Engineer: The target is the Streptococcus peptidoglycan hydrolase PcsB, also called secreted antigen GbpB/SagA, possibly a single domain of it: MLLNFKLFSQKDTPWAGDWWGDAASWGANAARDGFRTGTTPEVGAIISWNDGALGHVAYVTAVNEEGQIQVLEANYRGQQWVDNFRDWFNPMDTIGEITYIYNN

The starting design is a 94-residue minibinder: DEEEREFERLLRALEAFFRRRNEEAPESSREFASAMIRALREMARRSPRARRTILNLLRRIRRGEMSFDQIVIAFLMLLPANGRNEIIDIIRRQ

Backbone model:
Amino acid sequence: MLLNFKLFSQKDTPWAGDWWGDAASWGANAARDGFRTGTTPEVGAIISWNDGALGHVAYVTAVNEEGQIQVLEANYRGQQWVDNFRDWFNPMDTIGEITYIYNN
Amino acid sequence: DEEEREFERLLRALEAFFRRRNEEAPESSREFASAMIRALREMARRSPRARRTILNLLRRIRRGEMSFDQIVIAFLMLLPANGRNEIIDIIRRQ
Repeated sequence: MLLNFKLFSQKDTPWAGDWWGDAASWGANAARDGFRTGTTPEVGAIISWNDGALGHVAYVTAVNEEGQIQVLEANYRGQQWVDNFRDWFNPMDTIGEITYIYNN
Repeated sequence: DEEEREFERLLRALEAFFRRRNEEAPESSREFASAMIRALREMARRSPRARRTILNLLRRIRRGEMSFDQIVIAFLMLLPANGRNEIIDIIRRQ
């Protein structure tokens, strides 16, 4: 696989600043740092679940008209690699307070 | 220099970490992990600023401060959109 990194920009990354802490805190901390956040899924957004504990984060790869999404994630049900584990799922059927962090 | 040696040592440690986690993973997940390591190394070669940013995250990982889901997202977001999409496509087969 060939990757072109010719146009890399440090300013385009949400991680250029301070550490956002536990996955559950990423939504609130991203908003504090001036990133756009919301409750509507978008391809390319980070989804953050605040379950009252450490939480979970994933990368949104697809959204459909039924409000379902696909994501890439790790640590889903103890699985320690990255995959599209859930296929299409409705994020509103999952446990935890959801925040999307938009990459714009 | 000393910082460059630290970078290489920590990146090799991350590569070994991913390899261990992916021992029973699907081939696409193993390819994703390998592609991610190659992408990070290339970014660091081309940009000292990128190398410093990656190194700071590697140090945080070494200190046990990041969960695996956070690690994956952090590195995905460091990639330019073009390279990120290529790596995502390794897993997204539809």

How does it sit?

Analyst: All structures and binding outcomes here are computed, with no measured affinities behind them. The binder's fourth helix lies across the target, setting Ile73 and Met77 against a hydrophobic patch around target Ile46 and Tyr59. Its fifth helix covers Tyr59 and Leu72, while its first loop and second helix meet target Trp81 and Val82.

Engineer: Is the variant with P26F, M77H and R84P a predicted downgrade from the running best, our starting design?

Analyst: Yes, a large one, with no reliable placement on the target. Binder Pro26 touched target Trp81, Met77 filled the hydrophobic patch, and Arg84 hydrogen-bonded to Tyr59. Polar histidine or a helix-breaking proline could be responsible, but the mutations cannot be separated.

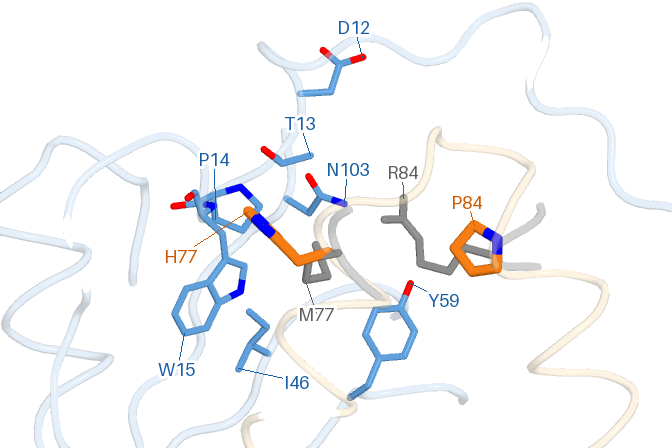
M77H and R84P overlaid on the earlier pose near target Trp15, Ile46 and Tyr59, with old side chains gray, new ones orange and target residues blue. These views use one predicted model apiece and draw its polar contacts as dashes; the text follows the consensus of the predictions, so the two can differ.

Engineer: Do F68Y and R92L bring about stronger predicted binding?

Analyst: Yes, and both carry forward. In the fourth helix, Tyr68 keeps phenylalanine's contacts with target Ala74, Gln80 and Trp81 and adds Val82. In the fifth, Leu92 retains Thr61 and reaches target Asn84. Broader packing may outweigh binder Asp69 losing its hydrogen bonds, though neither mutation earns the credit alone.

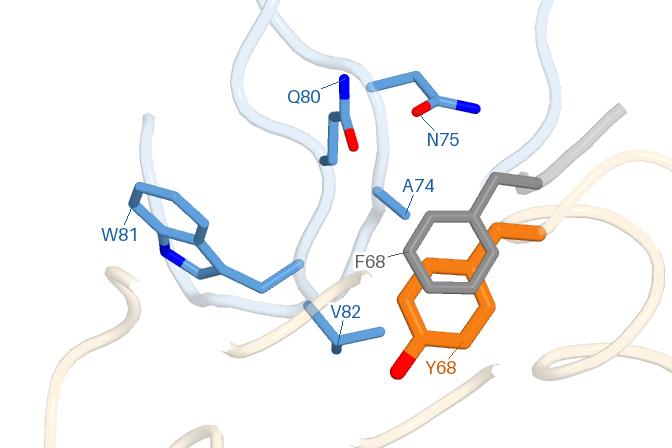
F68Y beside target Ala74, Gln80, Trp81 and Val82.

Engineer: Should I expect R46A with L92K to leave binding intact, or change it?

Analyst: Leave it about intact in the model, so the running best stands. Binder Arg46 only grazed target Phe5, and alanine makes no lasting contact. Lys92 gives up target Asn84 but hydrogen-bonds to the Thr61 backbone, plausibly an even trade.

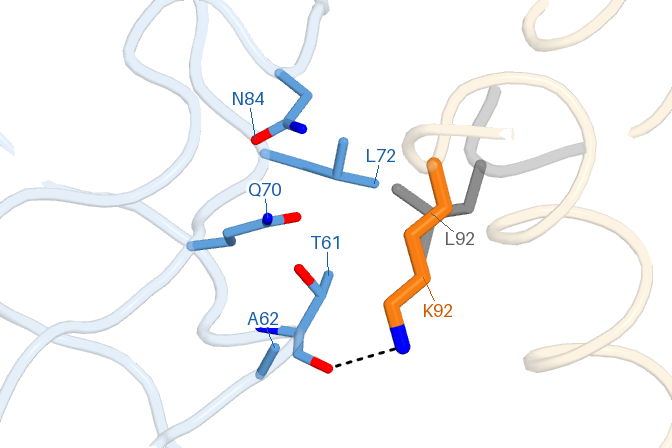
L92K near target Thr61 and Asn84.

Engineer: Would P26L with M66F count as a downgrade?

Analyst: Yes, a severe predicted one, leaving the pose uncertain. Both are binder loop positions: Pro26 lay against target Trp81, and Met66 against Trp19. Losing proline's rigidity or adding a bulky ring might disturb those loops.

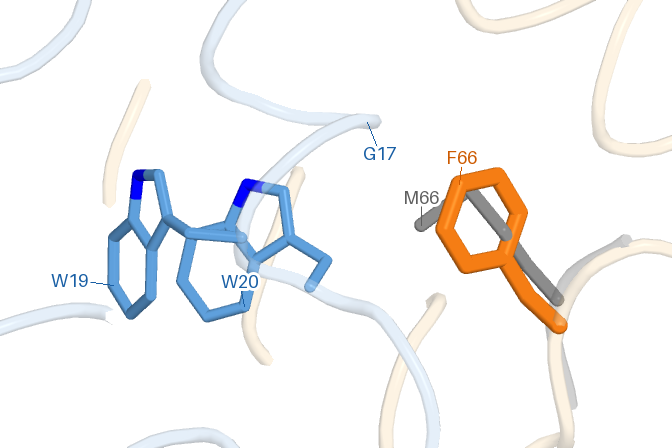
M66F near target Gly17, Trp19 and Trp20.

Engineer: Do I73Y and I88Y strengthen binding?

Analyst: No, predicted binding weakens. Binder Tyr73 keeps isoleucine's neighbours and hydrogen-bonds to the target Val57 backbone, while Tyr88 hydrogen-bonds to Tyr59. But the binder shifts, losing contacts with target Phe8, Trp19 and Ala74. The rings may be too large for the original fit.

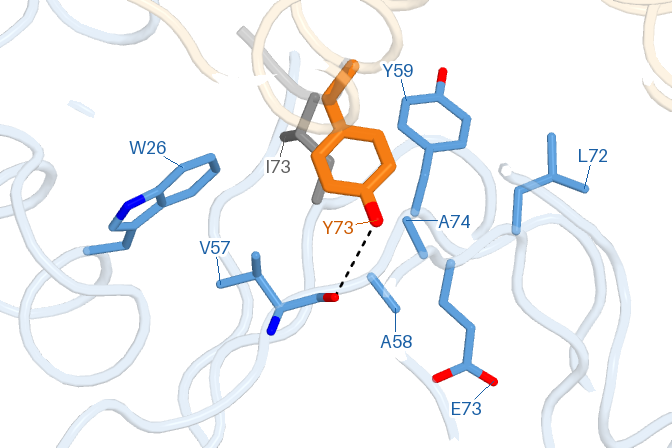
I73Y among target Trp26, Val57, Ala58 and Tyr59.

Engineer: Should I expect R21A, N22A and I88R to change binding?

Analyst: Yes, much for the worse in the model. In the first helix, Ala21 loses arginine's hydrogen bond to target Gln80, and Ala22 loses a faint touch on Trp81. Arg88 abandons target Tyr59 and Leu72 for Thr61, suggesting that a charge suits their nonpolar surface poorly.

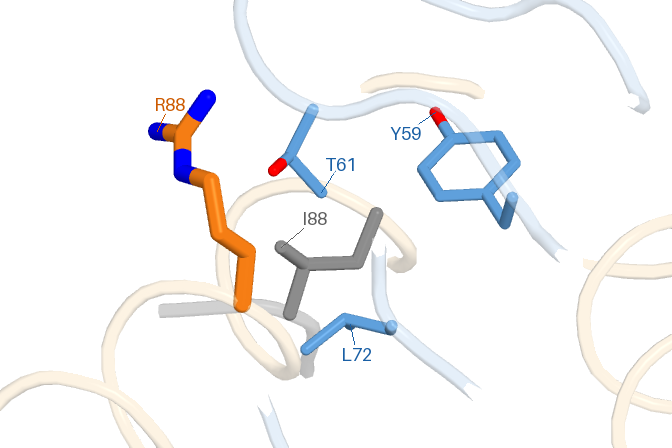
I88R near target Tyr59, Thr61 and Leu72.

Engineer: Is P26T with R60P a step down from the running best?

Analyst: Yes, a predicted downgrade. Binder Thr26 leaves target Trp81 and only brushes Asp83. Pro60 loses arginine's contact with Trp19 and may distort the third helix. Binder Asp69 regains its hydrogen bonds, evidently without compensating.

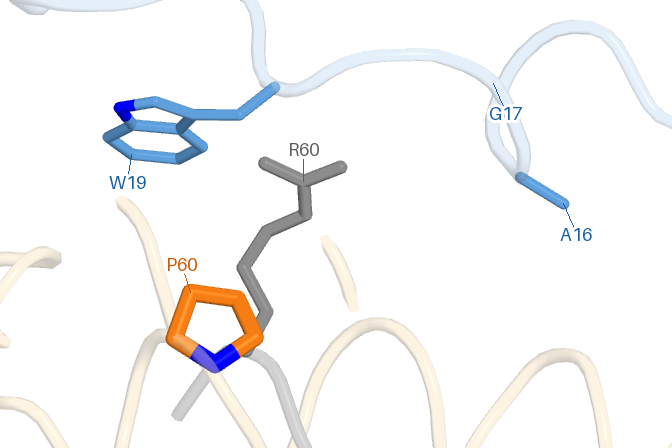
R60P near target Ala16, Gly17 and Trp19.

Engineer: Do A25T, S47T and R49Q give stronger binding?

Analyst: No, much weaker binding is predicted. Binder positions 47 and 49 had little or no target contact and now have none. Thr25 loses alanine's contact with target Trp81, as do binder Pro26 and Ser29, whose hydrogen bond to Val82 also goes. Branched threonine may fit that loop poorly.

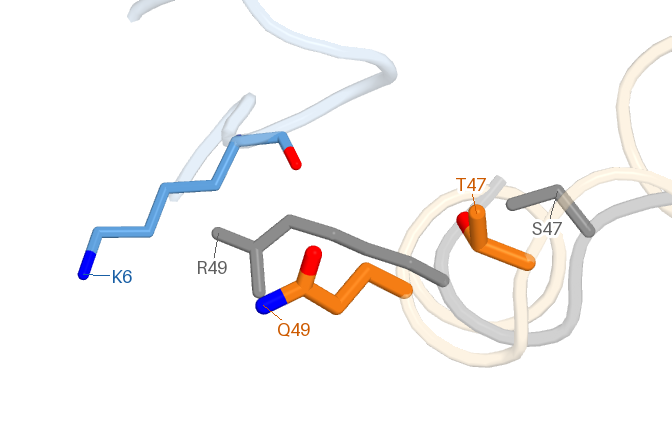
R49Q and S47T near target Lys6, with the old binder laid onto the new pose.

Engineer: Do F32Y, R84K and I91E leave binding intact?

Analyst: They change it, with a large predicted loss. Binder Tyr32 extends from target Val82 to Leu72 and Asp83, but Lys84 leaves Tyr59, and Glu91 loses isoleucine's hold on Leu72, Val82 and Asp83. A carboxylate is probably unwelcome beside nonpolar residues and an aspartate.

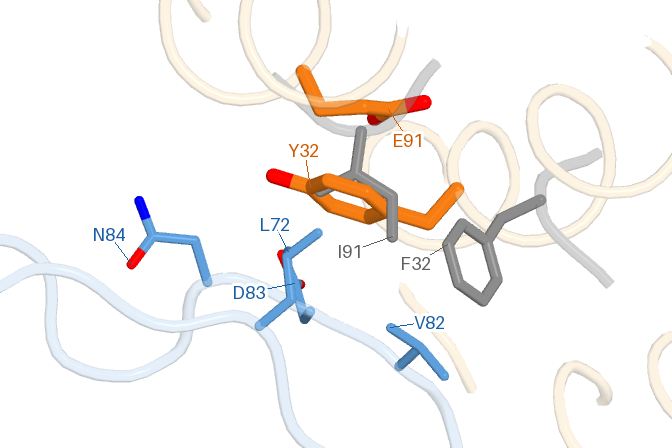
F32Y and I91E near target Leu72, Val82 and Asp83.

Engineer: Should R21G, N56R and Q70T together be considered a downgrade?

Analyst: No, a predicted upgrade, and all three join the running best. Binder Gly21 gives up the hydrogen bond to target Gln80. Thr70 trades glutamine's bond to the target Gly21 backbone for contact with Ala23, keeping Trp26. Position 56, previously out of contact, now forms a salt bridge to target Asp18, and so does binder Arg60 as the pose shifts. Binder Tyr68 also gains a hydrogen bond to the Gln80 backbone, and Asp69 one to His56. The charge pairing may help, but no mutation is isolated.

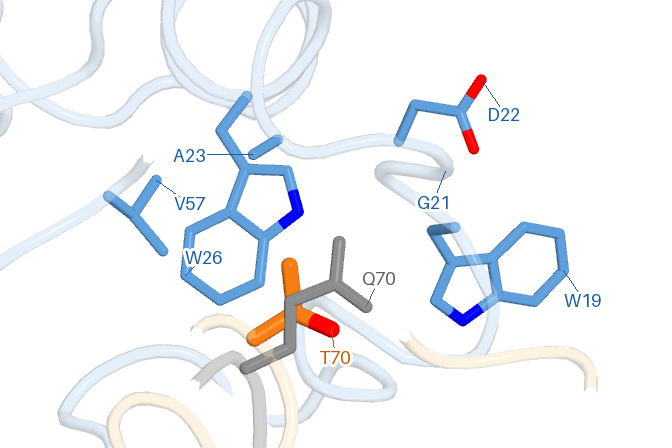
Q70T near target Gly21, Ala23 and Trp26.

Engineer: Do D69N, I88V and R93N bind more strongly than this running best?

Analyst: No, binding weakens in the model. Binder Asn69 keeps aspartate's hydrogen bonds to target His56 and Val57 and adds one to Ala74. Val88 still touches Tyr59 and Leu72, and position 93 stays clear. Lost packing elsewhere in the fourth helix, including Met77 against target Tyr59, may explain it.

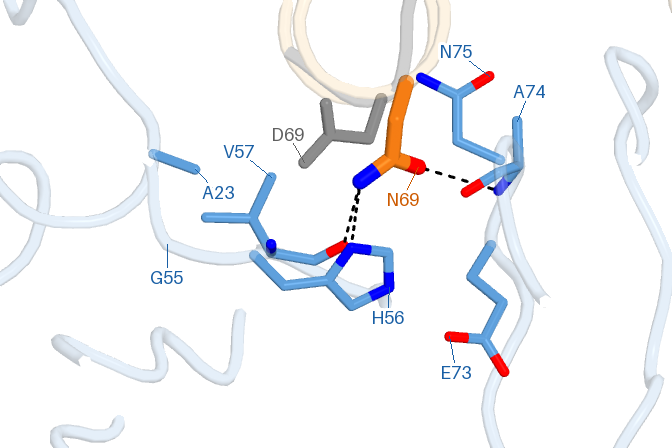
D69N near target His56, Val57, Ala74 and Asn75.

Engineer: What should I expect from R60H with A74S, intact binding or a change?

Analyst: A steep predicted decline, with no trustworthy pose. Binder Arg60 bonded to target Asp18 and the Gly17 backbone, and binder Ala74 sat against Trp15. Shorter, mostly neutral histidine is unlikely to replace the salt bridge, but this variant cannot clear the serine.

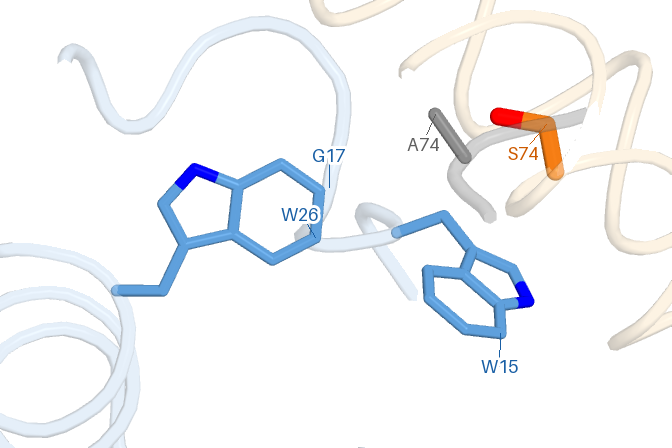
A74S near target Trp15, Gly17 and Trp26.

Engineer: Is T53S with R60H a downgrade?

Analyst: Yes, a large predicted one, again without a dependable placement. Binder Thr53, in the third helix, had no lasting target contact. With R60H common to both variants, losing arginine's grip on target Gly17 and Asp18 is the likelier cause.

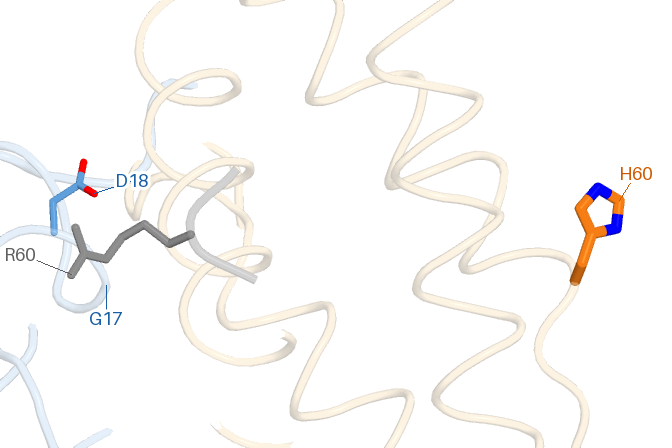
R60H overlaid on the earlier pose beside target Gly17 and Asp18.

Engineer: Do I61V and D69N improve binding?

Analyst: No, predicted binding falls sharply. Binder position 61 is off the interface before and after. Asn69 again adds a hydrogen bond to target Ala74, but the binder shifts and Arg60 loses its salt bridge to Asp18. The contacts do not show which mutation drives the shift.

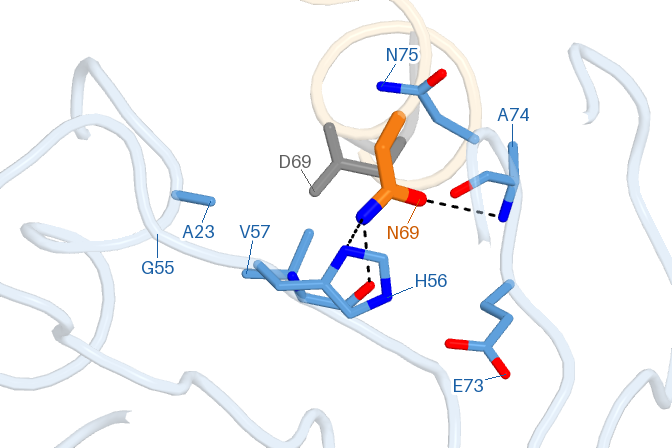
D69N among target His56, Val57 and Ala74.

Engineer: Would S29I with A74Y preserve binding or alter it?

Analyst: Alter it, far for the worse by prediction. Binder Ile29 still touches target Trp81 but loses serine's hydrogen bond to the Val82 backbone. Tyr74 leaves Trp15 for Trp20 and Trp26, and binder Asp69 comes off Val57. The ring may crowd the fourth helix out of place.

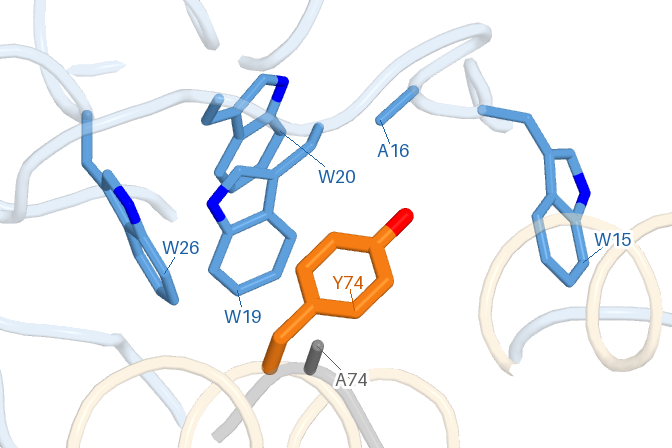
A74Y near target Trp15, Trp20 and Trp26.

Engineer: Does L57M with I88V amount to a downgrade?

Analyst: Yes, a large one in the model. Binder Met57 loses leucine's slight contact with target Gly17 and Asp18. Val88 keeps Leu72 but exchanges Tyr59 for Thr61, and binder Ile73 loses Tyr59 too. Both variants containing I88V fare worse, hinting that valine is too short.

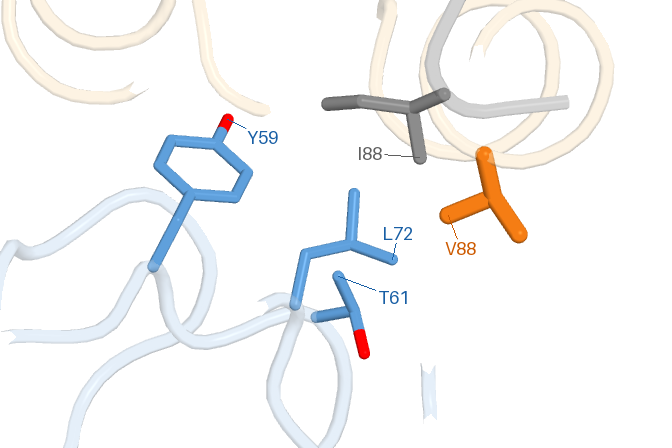
I88V near target Tyr59, Thr61 and Leu72.

Engineer: Do M43L and A74S bring about stronger binding?

Analyst: No, predicted binding about matches the running best, which stands. Binder Leu43 loses methionine's contact with target Phe5. Ser74 stays against Trp15, though the backbone hydrogen bond there goes, as does binder Arg56's salt bridge. Serine thus seems tolerable, pointing further toward R60H in the earlier pairing.

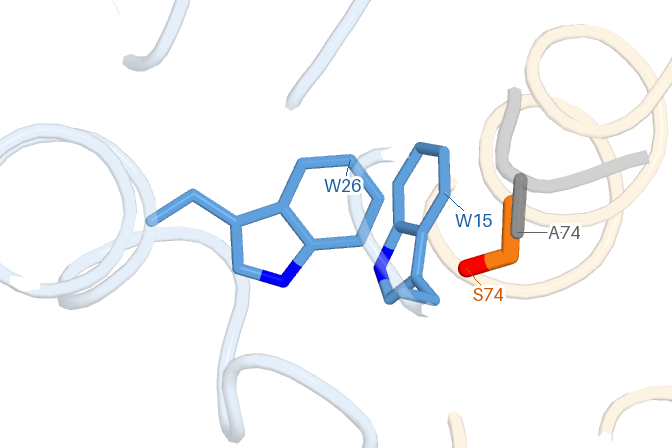
A74S beside target Trp15 and Trp26.

Engineer: Which design is best overall?

Analyst: The one carrying R21G, N56R, Q70T, F68Y and R92L. It has a confidently modelled interface and is predicted to bind far better than the start: DEEEREFERLLRALEAFFRRGNEEAPESSREFASAMIRALREMARRSPRARRTILRLLRRIRRGEMSYDTIVIAFLMLLPANGRNEIIDIILRQ

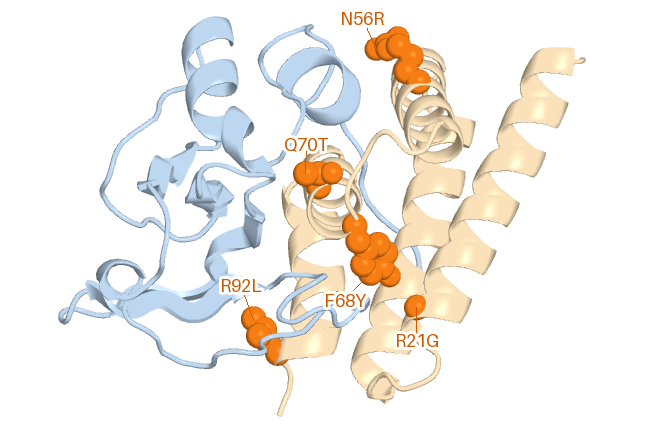
The whole final complex, with the target pale blue, the binder pale orange and side chains that differ from the start as orange spheres.

Engineer: What does this target want from a binder?

Analyst: Since mutations came in groups, these are inferences. The predictions favor an aliphatic core: binder Ile73 and Met77 over target Ile46 and Tyr59, with Ile88 and Ile91 around Leu72. They favor arginine at binder position 60, and perhaps 56, facing target Asp18, and a small residue at 74 against Trp15. Binder Ala25, Pro26 and Ser29 suit target Trp81 and Val82, with Tyr68, Asp69 and Thr70 nearby and Arg84 on Tyr59. Binder positions 43, 46 and 92 look more forgiving.

The predictions disfavor charges or bulky rings in the aliphatic core, a shorter side chain at 88, prolines within helices, and replacing Pro26, Arg60 or Asp69. Extra hydrogen bonds do not appear to repay lost packing.